Biochemist: The target is a HEAT repeat domain-containing protein from Bacteroidota, possibly a single domain: MDLRERLSDRIHIEDIHEILRYVQGSQKRKSELYGLIFDPDETIGYQALWACSHFSADENKWLYDKQDELINEILVCKHPGKRRLLLNLLLRQPQANPPRVDFLNFCLDRMLSAKELPGVQTLCMKLGYELCRPIPELLQEYKTLLDLAEPDLLQISLRTVRKNILKKIR

The starting binder is a nanobody: QLQLVESGGGLVQAGGSLRLSCTASGSVRAGGWFRQGPGKEREFVASIWSFTDEPYYADSVKGRFTISRDNAKNTLYLQMNSLKSEDTAVYYCAASRHSFVLRRFPHWGKGTRVTVSS

Co-folded model of the target and the binder:
């Protein structure tokens, strides 16, 4: 299978399943697919990332040592759909302790930004919790930030995520 | 209102060293140094954060500058070594009472001038 050529055209869920079977159990093939996330062609990059987002729990462990590169891409990415998929991929991984300051600040800033897609806001809020959770002083400041956010100004899905996280904190 | 007062600026020859200090009127959990050279925009130099041991540096100063803090004195330091003429600027201290900064630091000093002569 020529992965780059396959990802150059619009793919569907059936193509995702075929790509996953092709890369499964192969470090070389997973590395090739992962590298295509950063392809200059946005269609190829987005669709490679979409395929990676469907990794099984076991195959997803292969991504655990890619966090810094994925975070660097999140911080510079201008494509909202790609940013959402990158954040979702990060949420499926154990978070660094202590967190990267730039990634923490990005998540806390964007979770309350009405300019972001609701899906990006909810993922940023969930990641903000996971990044703060291991460090009691950060978690207390994070709780204060959520308490001060006006619920009536939040999208419905974000309101639900906020409520669920606050229950976990206390 | 958190107050920040910088000191330690002055004239130094290229290759020399200076140590800047920033004394806060209360405890801070995040702090940093910024600078503004002649005709330039203010730029980030270094920052230090309560929840990590690793300070952050702009690429232009990595290996030459060291940020540190003394929590008992509410003081941030910037040790500047191997100074270059490009380091000539007004250096500003910035700080927050909180462990993270969502946009910009909320508190700023008035700055201290550093001039590096050839």
């Amino acid at each position: 299978m020529d992965l780059r050529e396959r990802l150059s055209d619009r793919i569907h869920i059936e193509d995702i399943h075929e790509i996953l079977r092709y890369v499964q159990g192969s470090q070389k093939r997973k590395s090739e697919l992962y590298g295509l996330i950063f392809d200059p062609d946005e269609t190829i990059g987005y669709q490679a990332l979409w395929a990676c987002s469907h990794f099984s729990a076991d195959e997803n462990k292969w991504l655990y040592d890619k966090q810094d590169e994925l975070i660097n891409e999140i911080l510079v990415c201008k494509h909202p759909g790609k940013r959402r998929l990158l954040l979702n991929l990060l949420l499926r991984q154990p978070q660094a302790n202590p967190p990267r300051v730039d990634f923490l600040n990005f998540c806390l800033d964007r979770m309350l930004s009405a300019k972001e897609l609701p899906g990006v806001q909810t993922l940023c809020m969930k990641l903000g919790y996971e990044l703060c959770r291991p460090i009691p002083e950060l978690l207390q400041e994070y709780k204060t930030l959520l308490d001060l956010a006006e619920p009536d100004l939040l999208q419905i899905s974000l309101r639900t995520v906020r409520k669920n996280i606050l229950k976990k904190i206390r | 209102q958190l107050q920040l007062v910088e000191s330690g600026g002055g004239l130094v020859q290229a290759g020399g060293s200076l140590r800047l200090s920033c004394t806060a009127s209360g405890s801070v959990r995040a702090g940093g140094w910024f600078r503004q050279g002649p005709g330039k925009e203010r730029e980030f130099v270094a920052s230090i954060w309560s929840f990590t041991d690793e300070p952050y540096y702009a690429d232009s100063v990595k290996g030459r500058f060291t940020i540190s803090r003394d929590n008992a004195k509410n003081t941030l330091y910037l040790q500047m070594n191997s100074l270059k003429s490009e380091d000539t600027a007004v250096y500003y201290c910035a700080a927050s009472r909180h462990s993270f900064v969502l946009r910009r630091f909320p508190h700023w000093g008035k700055g201290t001038r550093v001039t590096v002569s050839s």

Where does it sit?

Structural biologist: On a mostly helical surface, where the target's Val101, Leu104, Leu108, Leu138 and Leu145 lie alongside polar Asn105 and acidic Asp109 and Glu141. Numbering is sequential along each chain and follows no antibody scheme. All structures and outcomes here are computed, not measured.

Biochemist: What does Trp49→Tyr in the nanobody do?

Structural biologist: Predicted affinity is about the same, so the starting design remains the incumbent, our best so far. Both rings rest against the target's Val101, which suggests that either aromatic can serve.

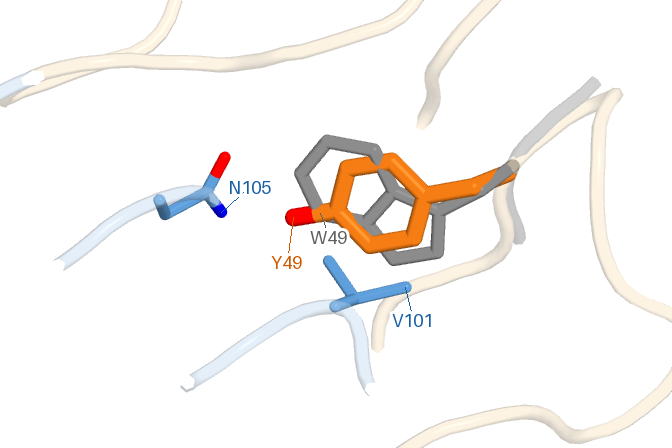
Trp49→Tyr, with the old side chain gray, the new one orange, and target Val101 and Asn105 blue. Dashes in these pictures mark polar contacts in a single prediction; the text goes by what most predictions agree on, which may be fewer bonds.

Biochemist: And Arg29→Lys?

Structural biologist: It is a better predicted binder and becomes the incumbent. Both residues form a salt bridge with the target's Glu141. Lysine's compact charged group may fit more comfortably, but the contacts don't distinguish them.

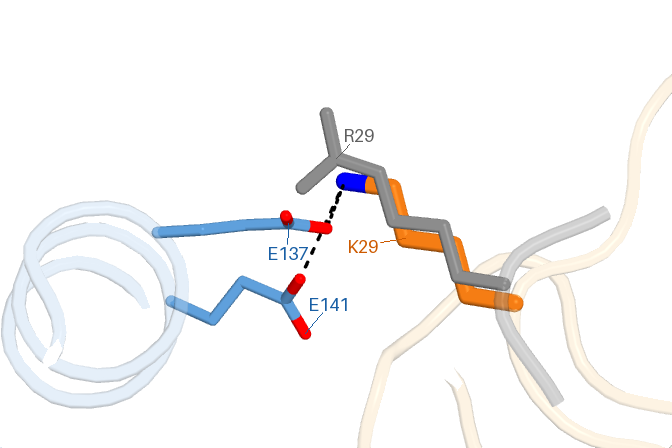
Arg29→Lys, with target Glu137 and Glu141.

Biochemist: What about Trp49→Leu?

Structural biologist: A large predicted loss. The incumbent's tryptophan lies against target Val101 and Asn105, whereas the leucine variant cannot be placed reliably. Since tyrosine is tolerated, I infer that a broad ring matters more than hydrophobicity alone.

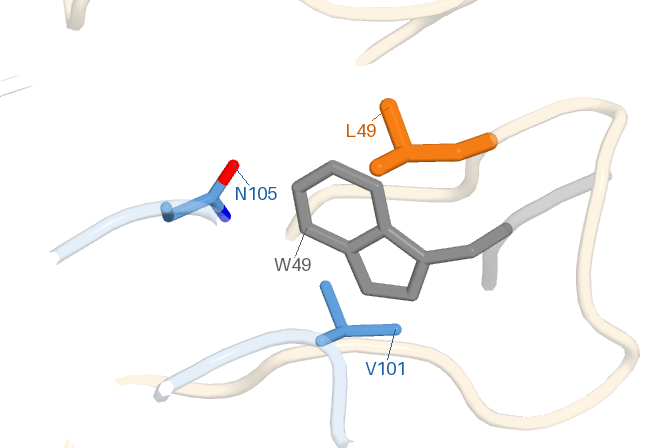
Trp49→Leu, with target Val101 and Asn105.

Biochemist: How does Phe100→Tyr fare?

Structural biologist: Predicted affinity is far lower. Phenylalanine nestles against the target's Leu108, Glu141 and Leu145, and with tyrosine no convincing complex emerges. The added hydroxyl may be costly to bury beside those leucines.

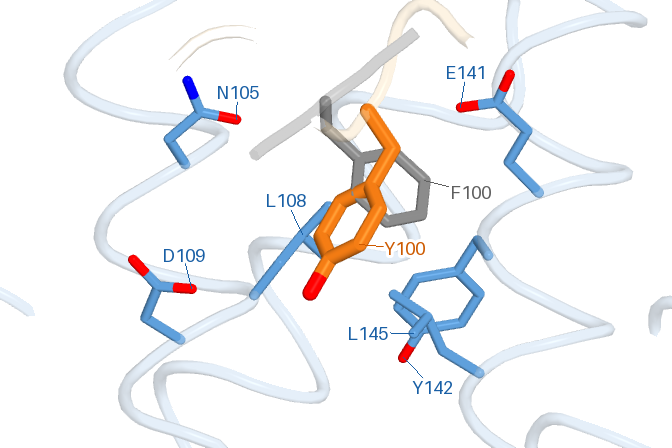
Phe100→Tyr, with target residues including Leu108, Glu141 and Leu145.

Biochemist: And His98→Arg?

Structural biologist: A predicted gain, carried forward with Lys29. Histidine only grazes target Glu141, while arginine also brushes Leu145 and Leu148. Its length and positive charge near the glutamate may help, though such faint contacts make that tentative.

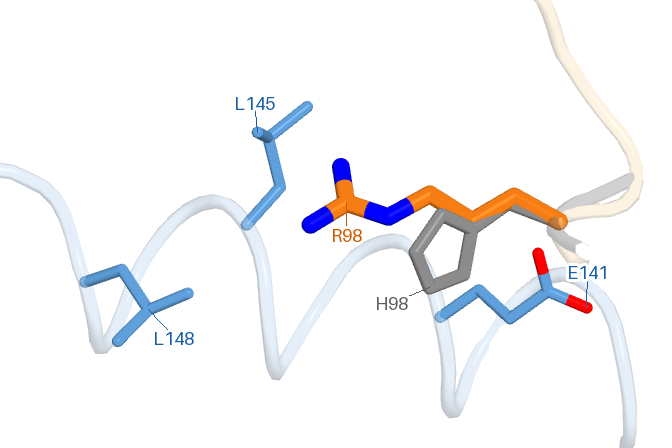
His98→Arg, with target Glu141, Leu145 and Leu148.

Biochemist: What happens with Lys29→Ala?

Structural biologist: It is a far poorer predicted binder, so lysine stays. The salt bridge to target Glu141 disappears, and alanine finds no lasting contact. Taken with the arginine result, this suggests the position needs a positive charge that can reach the acid.

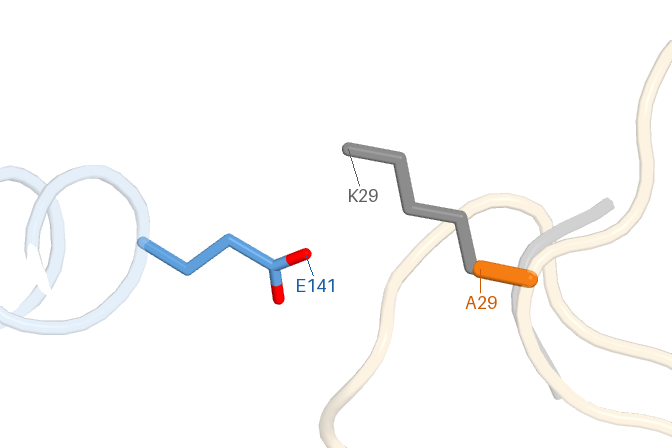
Lys29→Ala, with target Glu141.

Biochemist: And Leu102→Tyr?

Structural biologist: That is computed to be strongly unfavorable. Leucine touches the target's Leu108, Asp109 and Leu145; tyrosine keeps the first two but loses Leu145. Elsewhere, binder Ser99 gains a hydrogen bond to target Glu137, and binder Arg103 loses its salt bridge to Asp109. The bulkier ring may be displacing the loop.

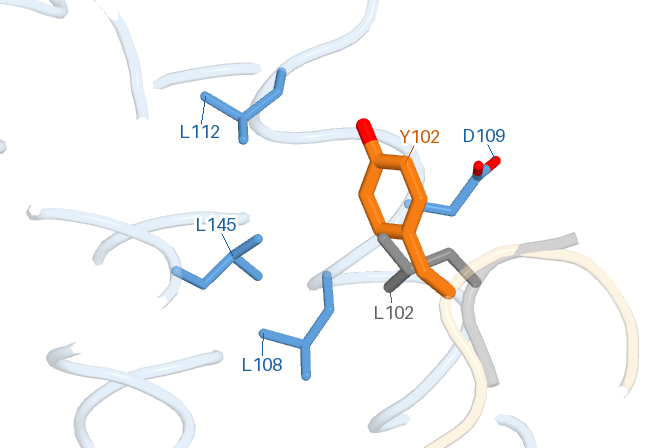
Leu102→Tyr, with target Leu108, Asp109, Leu112 and Leu145.

Biochemist: What does Phe100→Tyr do now that the binder has Arg98?

Structural biologist: Again, predicted affinity is far lower. Phenylalanine's fit against target Leu108, Glu141 and Leu145 gives way to an uncertain placement, so the nearby arginine does not appear to make tyrosine acceptable.

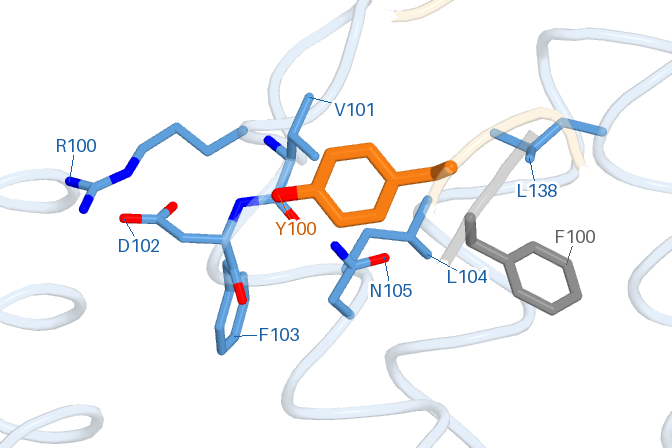
Phe100→Tyr laid onto the earlier design's pose, with target residues including Val101, Leu104, Asn105 and Leu138.

Biochemist: How about Val101→Asn, at the binder's own position 101?

Structural biologist: The predicted loss is large. Both versions hydrogen-bond through their backbone to target Asn105, so the contacts don't explain it. Perhaps the branched valine helps hold the loop's shape.

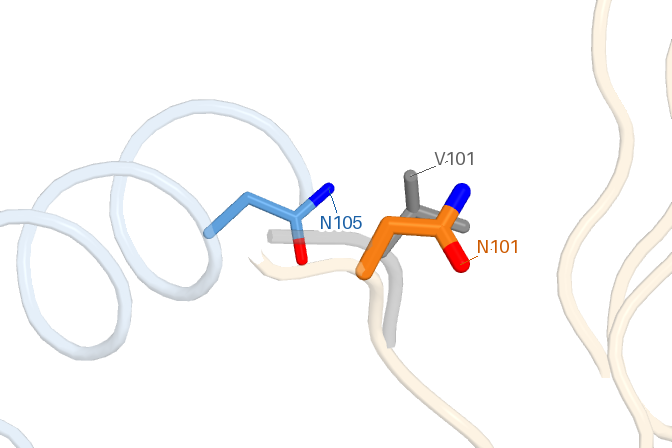
Binder Val101→Asn, with target Asn105.

Biochemist: And the round with Tyr56→Leu?

Structural biologist: Predicted binding is essentially unchanged, and the incumbent keeps tyrosine. That residue leans on target Val101 and hydrogen-bonds to its backbone. Leucine retains only the packing, so the bond seems dispensable.

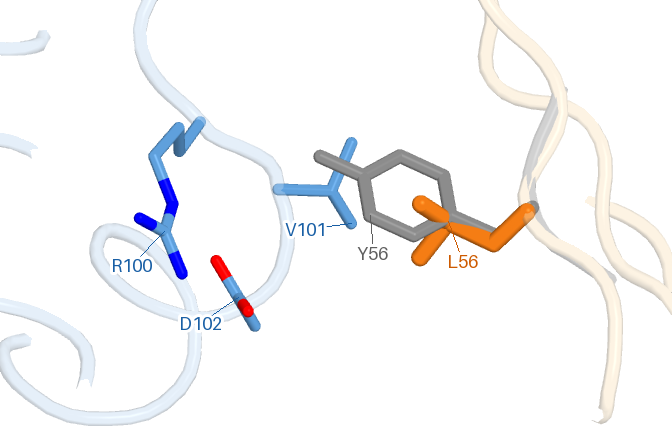
Tyr56→Leu, with target Arg100, Val101 and Asp102.

Biochemist: What comes of Ser99→Lys?

Structural biologist: A much poorer predicted binder. Serine hydrogen-bonds to target Glu141 through both backbone and side chain, while the lysine variant has no dependable pose. Although its charge complements glutamate, lysine is probably too long for this close arrangement.

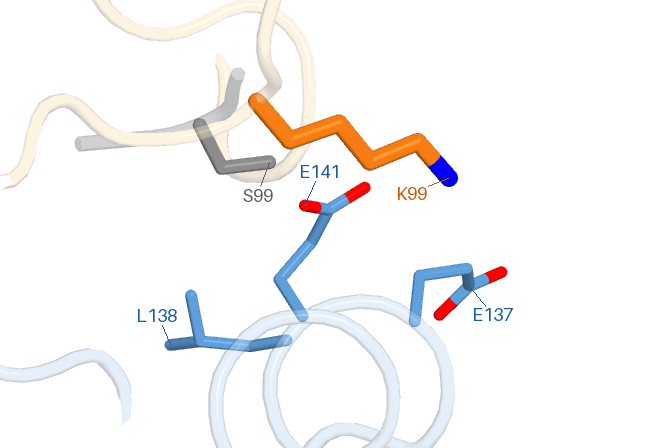
Ser99→Lys, with target Glu137, Leu138 and Glu141.

Biochemist: And Arg103→Gly?

Structural biologist: Predicted affinity is higher, and glycine joins Lys29 and Arg98 in the incumbent. Arginine lies against target Asp109 and forms a salt bridge with it; glycine instead makes a backbone hydrogen bond to the same residue. Its flexibility may let the main chain approach closely enough to outweigh the lost charge pair.

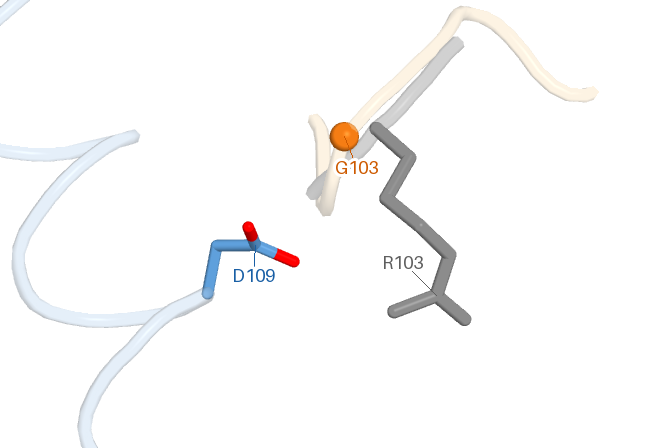
Arg103→Gly, with target Asp109.

Biochemist: How does Trp49→Leu do on that background?

Structural biologist: It is still computed to be highly unfavorable. Tryptophan covers target Val101, and with leucine the binder's position is again unresolved. That supports a preference for an aromatic ring here.

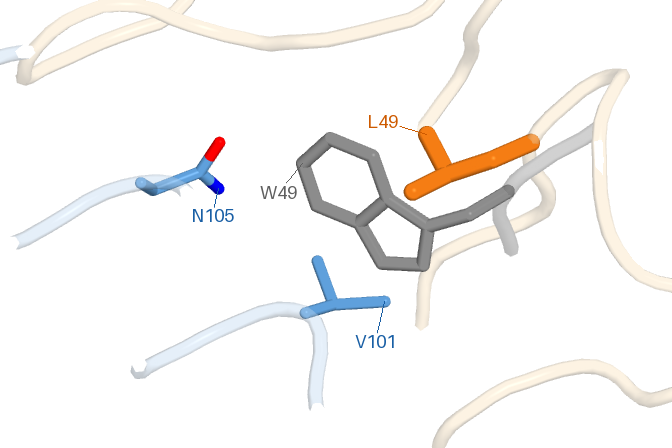
Trp49→Leu, with target Val101 and Asn105.

Biochemist: What about Phe100→Arg?

Structural biologist: This substitution brings a large predicted loss. Phenylalanine sits against target Leu108, Glu141 and Leu145, but arginine yields no trustworthy arrangement. As with tyrosine, a longer, more polar side chain seems ill suited to the leucines, even with an acid nearby.

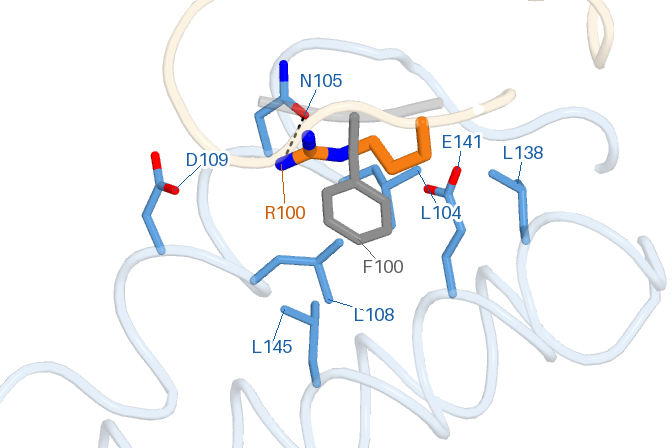
Phe100→Arg, with target residues including Leu108, Glu141 and Leu145.

Biochemist: And Tyr56→Asp?

Structural biologist: Predicted affinity holds about level, so the incumbent stands. Tyrosine's packing and hydrogen bond at target Val101 dwindle to a glancing touch with aspartate. Together with the leucine result, this suggests the side chain contributes little.

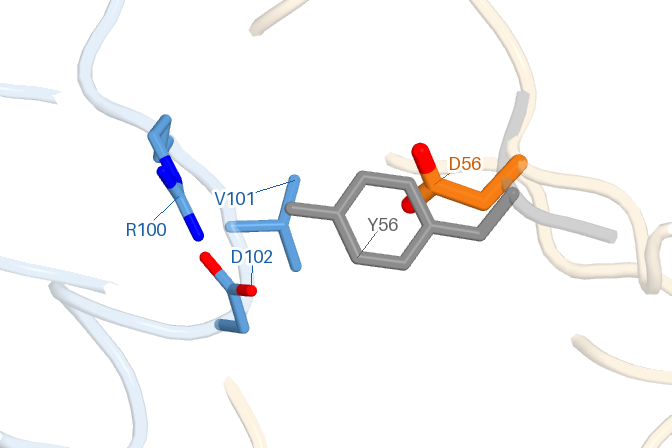
Tyr56→Asp, with target Arg100, Val101 and Asp102.

Biochemist: Which design comes out best overall?

Structural biologist: The one carrying Arg29→Lys + His98→Arg + Arg103→Gly. It is a far better predicted binder than the start, with a confidently modelled interface. Its sequence is: QLQLVESGGGLVQAGGSLRLSCTASGSVKAGGWFRQGPGKEREFVASIWSFTDEPYYADSVKGRFTISRDNAKNTLYLQMNSLKSEDTAVYYCAASRRSFVLGRFPHWGKGTRVTVSS

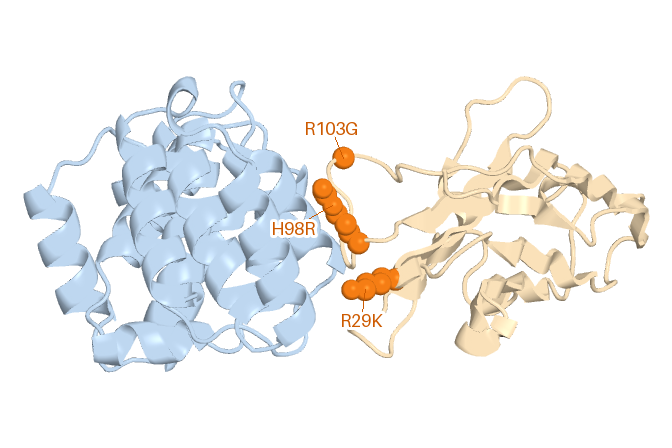
The whole final complex, with the target pale blue, the binder pale orange, and side chains that differ from the start as orange spheres.

Biochemist: So what does this target want from a binder?

Structural biologist: The predictions favor well-fitted nonpolar side chains on its hydrophobic surface: an aromatic at binder position 49 against target Val101, and binder Phe100 and Leu102 against target Leu108 and Leu145. The binder's Phe51 also covers target Pro99, Val101, Leu104, Ile135 and Leu138, and its Thr52 meets target Pro98, though neither is varied.

Around the target's Glu141, they favor a positive residue at binder position 29, lysine ahead of arginine, along with a small hydrogen-bonding serine at 99 and arginine at 98. Valine at binder position 101 and glycine at 103 are preferred where the backbone bonds to target Asn105 and Asp109. Binder position 56 appears permissive.

In the binder, the predictions argue against leucine at 49, alanine at 29, lysine at 99, tyrosine or arginine at 100, asparagine at 101 and tyrosine at 102. Despite the site's acidic residues, positive charge seems to help only where the side chain also fits.